The binder covered a largely hydrophobic stretch of a bacterial Rrf2 family transcriptional regulator, formed by several helices and the N-terminal tail, with charged residues around its edges. The starting design was a 63-residue minibinder that met this surface mostly with its second and third helices.

Target: MRLSCRGRYVTRAMIELALHHGKEPLPLATIEKNQGISKKYLTQLMGVLKLTGLIRVVRGKNGGYLLARAPSEITLADILYAVEGDMSLIDCVKDAKLCYRSDECISRPTWVELSELIKDYLGTTTLEDILKKGIFLQMSGANK

Starting binder: DEDFPEEFLNAAQSDDDEEIMEYILRRGRIIEEENGMSRREALREAISEYFMEVLIEFIMEDD

In silico complex, binder last:
């Protein structure tokens, strides 16, 4: 599965909101600067997140965006399904071309297994898990 | 921690899901061999490694 630009920006925005969870609402201008994308595009992405119940909007001078739930309650699957609609990994497994490449061909059973493991990872990995893992990797000077 | 391996960057920027899946499988095999864990657990670790690298790179560039 390939993360689209839309999926990447939305996930990054959600991670940014998770980093600020429990603090004041995060202004759109701050997210715009950090993401390096146009205000119009970011507004569309945040609209999708609001519609799907992943974020809340606070109006006024000190307004901005908040997670609708704690980082421990929002999975990567929640985010990706909200913006991607469906996952196409299984479609690649159904492609007959897997049988064209003899020794290096990924077999159908292997694709199915890997797709299931990826779906399980996305469905069980929360924003809190990402933050904790990211801090750990940064502190340990991860080599790989 | 400045750079991702070139192989990872090629997979992360690829338009081809097969290249991404092949990268994850290769990482899983290496993890299995280096740590002696089951193939399934090694693949889970490779998947986690891949997504963390993709997501953290975009968040941690301020460093």

Every structure and binding outcome described here was computed, not measured. Each mutant was compared with the baseline, the best design up to that point. Swaps were always in the binder, and the residues they touched were the target's.

## Mutant 1: I47L, F51N, F58A

All three swaps fell in the third helix. I47 had touched the target's L114, L117, I118 and Y121; F51 had reached M1, L3, I118, Y121 and L122; and F58 had rested against R8 and R12.

The result was a large predicted loss, with no reliable binding arrangement. Removing two aromatic rings probably stripped away much hydrophobic contact, though no single swap could be blamed.

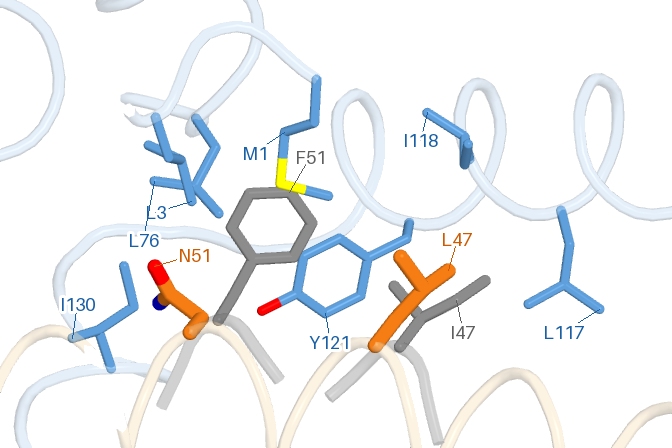
F51N and I47L near the target's M1, L3, L117, I118 and Y121, with old side chains gray, new ones orange and target residues blue. Here and below, any dashes link polar atoms that lie close in one sampled model; the text follows the consensus of the predictions, so the two can differ.

## Mutant 2: M21E, E22Q, L43A

The binder's M21 had lain against the target's W111 and L114, E22 against I106, and L43 against L117.

The calculation strongly disfavored this mutant and could not place it with confidence. Putting a charge on a hydrophobic patch and shortening a leucine were both plausible causes.

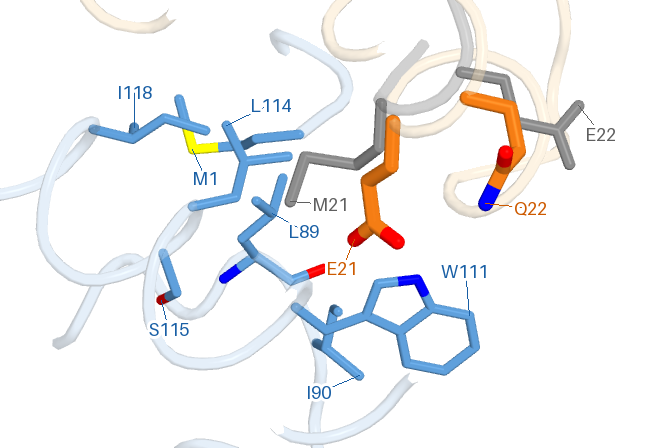
M21E and E22Q with the target's W111, L114, S115 and I118.

## Mutant 3: R27Q, I47L

R27 had made no lasting contact with the target, while I47 had sat among L114, L117, I118 and Y121.

The predicted effect was strongly negative, and no dependable complex emerged. With R27 off the interface, I47L was the likelier cause: leucine matches isoleucine in size but branches farther from the backbone, which may have spoiled the fit.

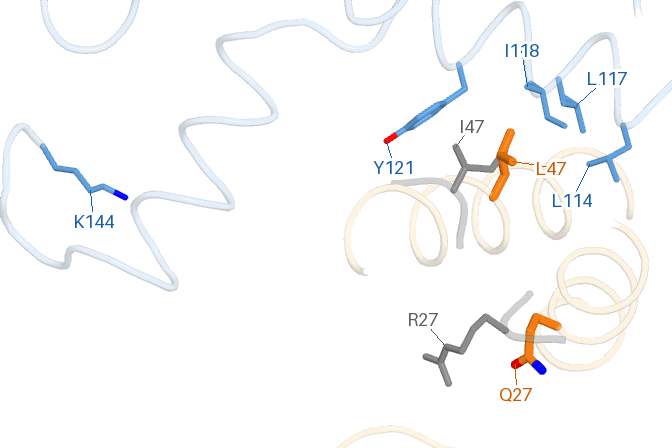
I47L and R27Q with the target's L114, L117, I118 and Y121.

## Mutant 4: E22L, I56V

E22 had touched the target's I106, and I56 had touched G134.

The prediction was essentially unchanged, so the baseline stayed. L22 added contacts with R101 and E104, and V56 still met G134, but the binder's D17 and I20 let go of the target's tail. The changes may have offset each other.

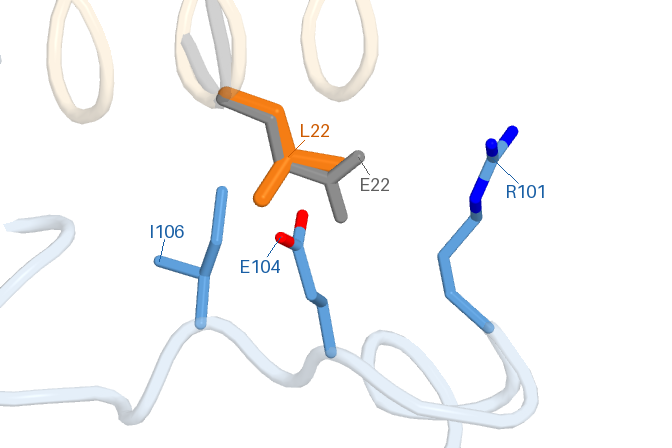
E22L beside the target's R101, E104 and I106.

## Mutant 5: E18V, R27V, F51P

E18 had formed a salt bridge with the target's R101 and leaned on W111. R27 had no regular partner, and F51 had bridged the tail and the helix carrying Y121.

A large predicted loss followed, and the binder shifted. V18 still touched R101 and W111, without the salt bridge, while P51 made no consistent contact. Proline removes the aromatic ring and disrupts helical hydrogen bonding, making it the main suspect.

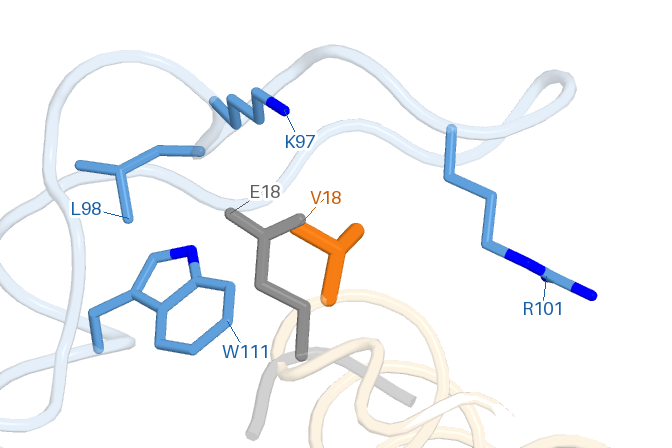
E18V near the target's K97, L98, R101 and W111.

## Mutant 6: I47M, I59L

I47 had nestled against the target's L114, L117, I118 and Y121, and I59 against R12 and I15.

This pair was heavily disfavored by the calculation, leaving the binder's position uncertain. Both swaps preserved hydrophobicity, which suggested that shape mattered at one or both sites.

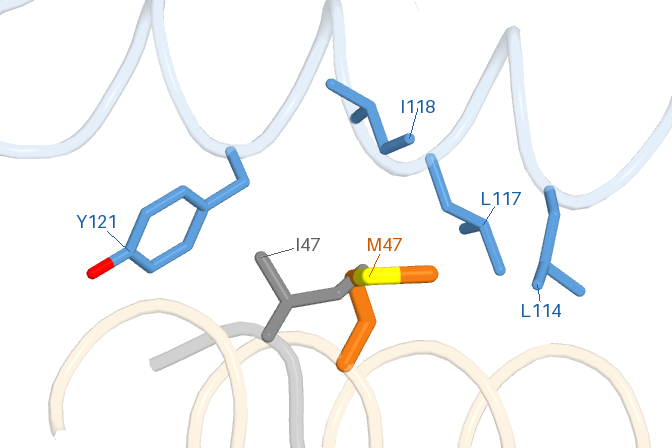
I47M among the target's L114, L117, I118 and Y121.

## Mutant 7: D15G, R44K, F58W

D15 had formed a salt bridge with the target's R2, and R44 had touched L117. F58 had lain against R8 and R12, with a backbone hydrogen bond to R12.

The outcome was a clear predicted gain, and all three swaps entered the baseline. The binder shifted, with W58 contacting M1, L3, G7, R8 and L80 and hydrogen bonding to the backbone of S4. G15 only grazed R2, K44 kept L117, and the binder's A12 gained a backbone hydrogen bond with the target's L3. Tryptophan's larger ring and hydrogen bond donor offered a likely explanation, although the swap was not tested alone.

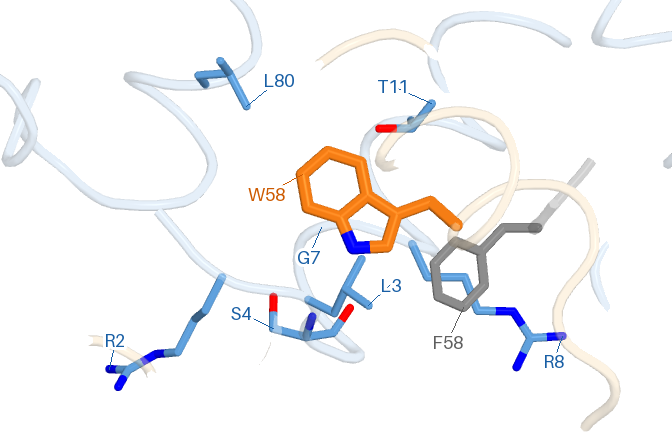
F58W with the target's L3, S4, G7, R8 and L80.

## Mutant 8: A12V, M60Q, E61G

A12 had touched and hydrogen bonded to the target's L3, and M60 had touched Q138. E61 had rested on R8, its backbone bonding to R8 and R12.

The predicted effect was neutral, and the swaps were dropped. V12 met R2 and L3, Q60 brushed R8 and Q138, and G61 kept the bond to R8. Backbone bonds need no side chain, which may explain the tolerance for glycine.

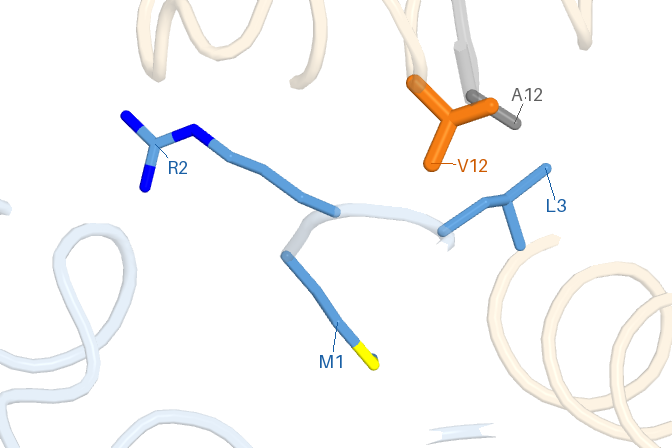
A12V beside the target's M1, R2 and L3.

## Mutant 9: I47M, L55Y, W58S

I47 had contacted the target's L114, L117, I118 and Y121, and L55 had contacted L76 and I130. W58 had occupied the space between the tail, R8 and L80.

The calculation gave a large loss and no trustworthy placement. Serine presumably left the tryptophan site unfilled, but either of the other swaps could also have contributed.

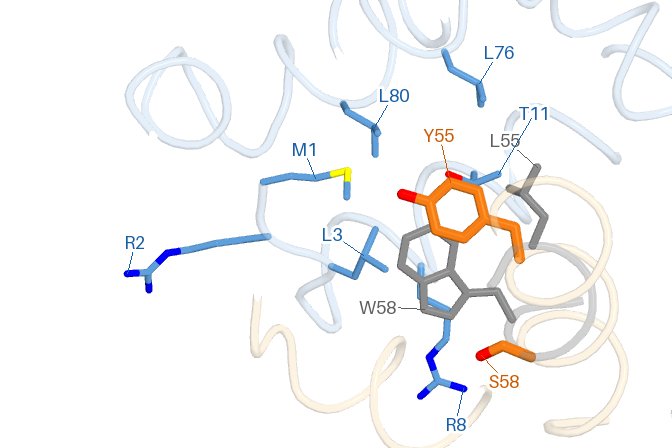
W58S and L55Y near the target's M1, L3, R8, L76 and L80.

## Mutant 10: E18F, E57D, E61N

E18 had touched the target's W111 and hydrogen bonded to the backbone of I106. E57 had touched L3, and E61 had engaged R8 and R12.

Neither a gain nor a loss was predicted, so the baseline stood. F18 spread across L98, R101, S102 and W111, D57 kept L3, and N61 kept the backbone bonds. The new ring's packing may simply have compensated for the lost hydrogen bond.

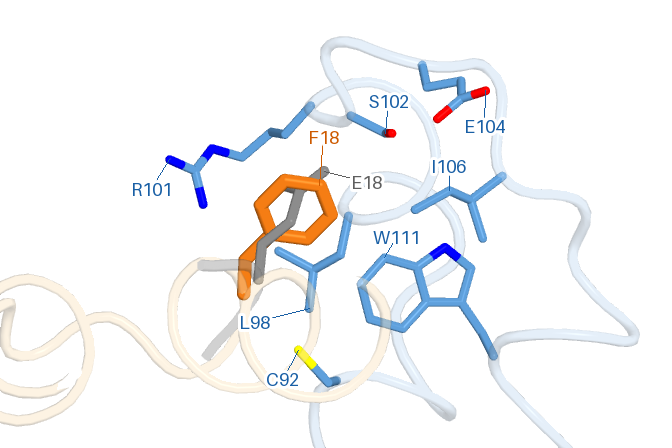
E18F near the target's L98, R101, S102 and W111.

## Mutant 11: I56T, I59M

I56 had touched the target's I135. I59 had met I15, I135 and M139, with a backbone hydrogen bond to R12.

The prediction hardly moved, and neither swap was kept. T56 lost regular contact, while M59 lay against T11, R12 and I15 and retained the bond. Position 56 appeared to contribute little, and flexible methionine seemed able to find alternative packing.

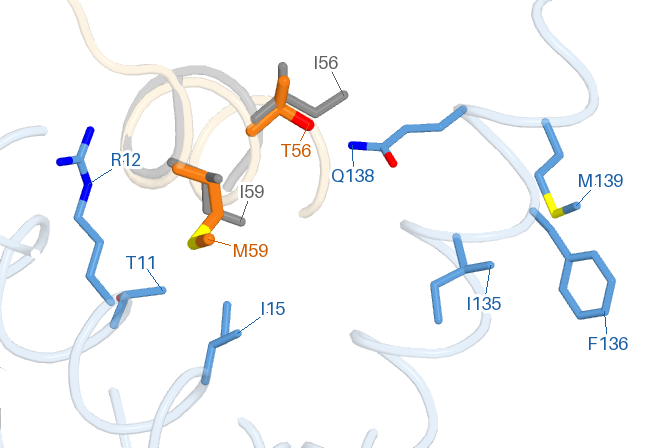
I59M and I56T with the target's T11, R12, I15, I135 and M139.

## Mutant 12: E18Y, I24Y, F51W

E18 had engaged the target's I106 and W111, and I24 had touched L114. F51 had sat among M1, L80, I118, Y121 and L122.

The predicted effect was negative. Y18 touched I106 and W111, Y24 added I118, and W51 traded I118 for L76. The binder's D17 and I20 stopped packing against the target's L89, so the extra bulk may have pried part of the interface apart.

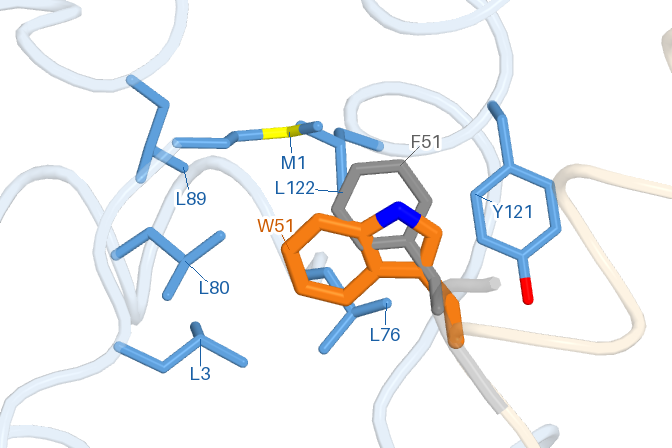
F51W among the target's M1, L76, L80, Y121 and L122.

## Mutant 13: D17S, I47V, E61L

D17 had hydrogen bonded to the target's S88 and touched L89 and W111. I47 had spanned L114, L117, I118 and Y121, and E61 had engaged R8 and R12.

The calculation rated this mutant level with the baseline, which remained. S17 bonded to S88 and the backbone of L89 and reached C92; V47 kept only I118 and Y121; and L61 stayed with R8 and R12. Valine branches next to the backbone as isoleucine does, perhaps explaining why it was tolerated when every mutant with leucine or methionine there lost ground.

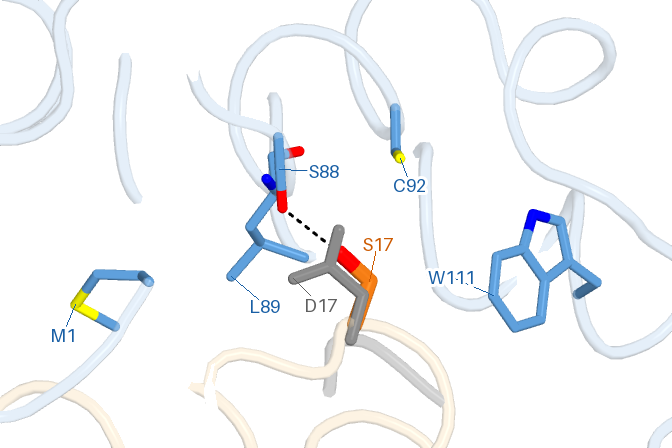
D17S near the target's S88, L89, C92 and W111.

## Mutant 14: M60K, E61V

M60 had rested on the target's Q138, and E61 had touched R8 and made backbone bonds to R8 and R12.

No real change was predicted, and the baseline was retained. K60 took over those backbone bonds, while V61 only skimmed R12. The binder's end apparently could satisfy these arginines in more than one way.

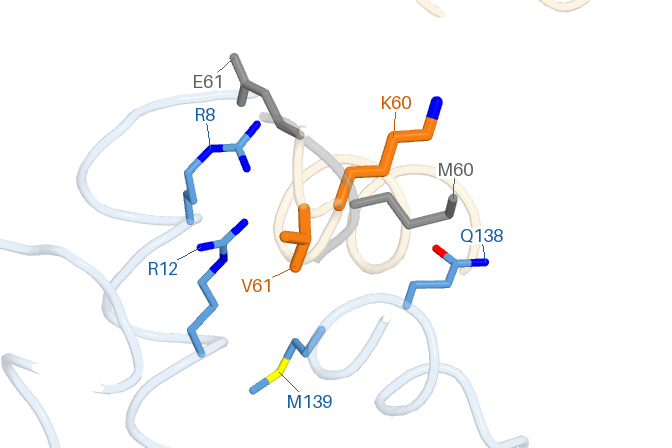
M60K and E61V with the target's R8, R12, Q138 and M139.

## Mutant 15: L9T, L55Y, D63E

L9 had grazed the target's L3, and D63 had grazed R8 and Y9. L55 had sat against L76 and I130.

Together these gave a predicted loss. T9 made no lasting contact, E63 still brushed Y9, and Y55 touched L3 instead of the leucine's partners. The binder's A12 also lost L3. Tyrosine was probably too large or polar for the leucine's site.

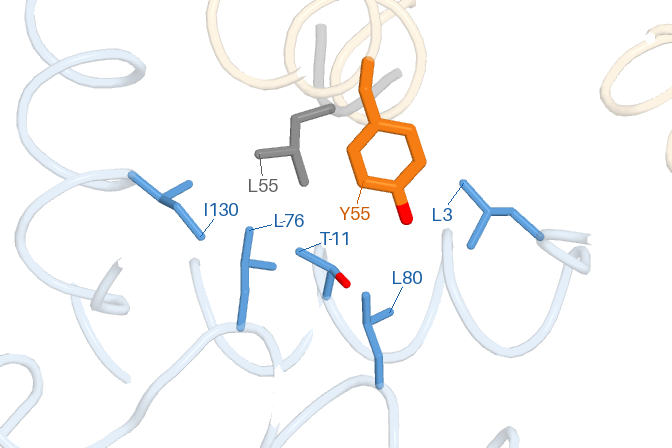
L55Y with the target's L3, T11, L76, L80 and I130.

## Mutant 16: D17L, E57F

D17 had hydrogen bonded to the target's S88 while lying against L89 and W111. E57 had touched L3.

The calculation clearly favored this pair, and both swaps joined the baseline. L17 gave up the hydrogen bond and nestled against L89, C92 and W111, while F57 lay on L3. Each swap replaced an acid with a nonpolar side chain beside hydrophobic target residues, a likely benefit, though their separate contributions were unknown.

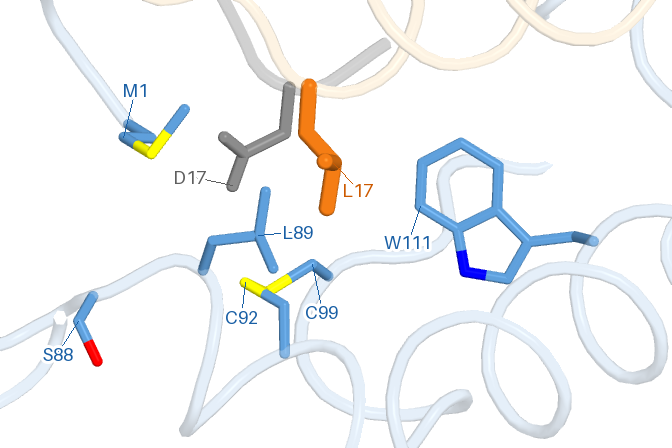
D17L near the target's S88, L89, C92 and W111.

## Mutant 17: I59L, E61M

I59 had contacted the target's T11, I15, I135 and M139 and made a backbone bond to R12. E61's backbone had bonded to R8 and R12.

The predicted effect was sharply negative. L59 kept T11, R12 and M139 but lost I15 and I135, and M61 touched R8 while bonding only to R12. Position 61 had tolerated several other residues, and both mutants carrying I59L fared badly, pointing to leucine's shape as the likelier problem.

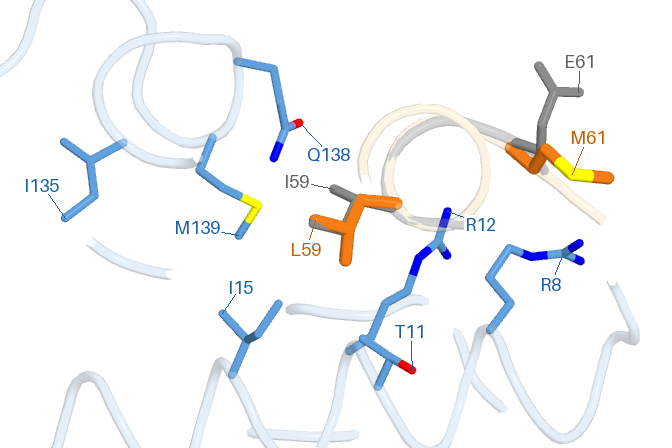
I59L and E61M with the target's R8, R12, I15, I135 and M139.

## What the target wanted

The best design was mutant 16, carrying D15G, D17L, R44K, E57F and F58W. It showed a large predicted gain over the start and a confidently modelled interface.

Final binder: DEDFPEEFLNAAQSGDLEEIMEYILRRGRIIEEENGMSRREALKEAISEYFMEVLIFWIMEDD

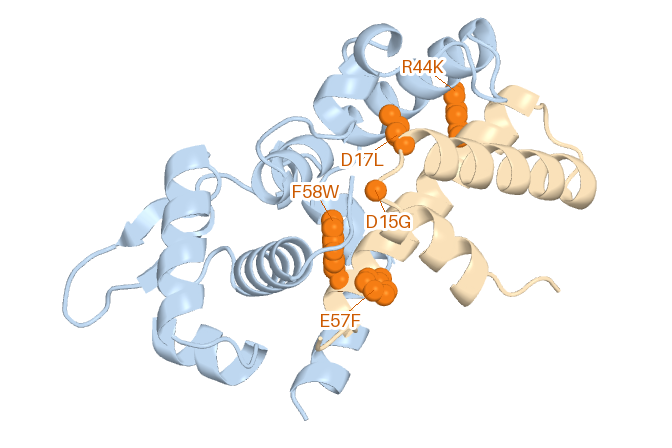
The whole final complex, with the target pale blue, the binder pale orange and side chains that differ from the start as orange spheres.

The predictions favored a closely fitted hydrophobic face on the binder's third helix: isoleucine or valine at 47, phenylalanine at 51, leucine at 55, tryptophan at 58, and isoleucine or methionine at 59. The best design also placed nonpolar L17 and M21 against the target's W111, and F57 against its L3. At the edges, the binder's R39 and R40 paired with the target's E113, and its D62 with the target's R12. Binder positions 56, 60 and 61 appeared more forgiving.

The calculations disfavored mutants with leucine or methionine at 47, leucine at 59, tyrosine at 55, a charge at 21, a small residue at 58, or any tested replacement of F51. All of these came with other swaps, so each warning remained an inference, but together they suggested that this surface needed the right side-chain shape as well as hydrophobicity.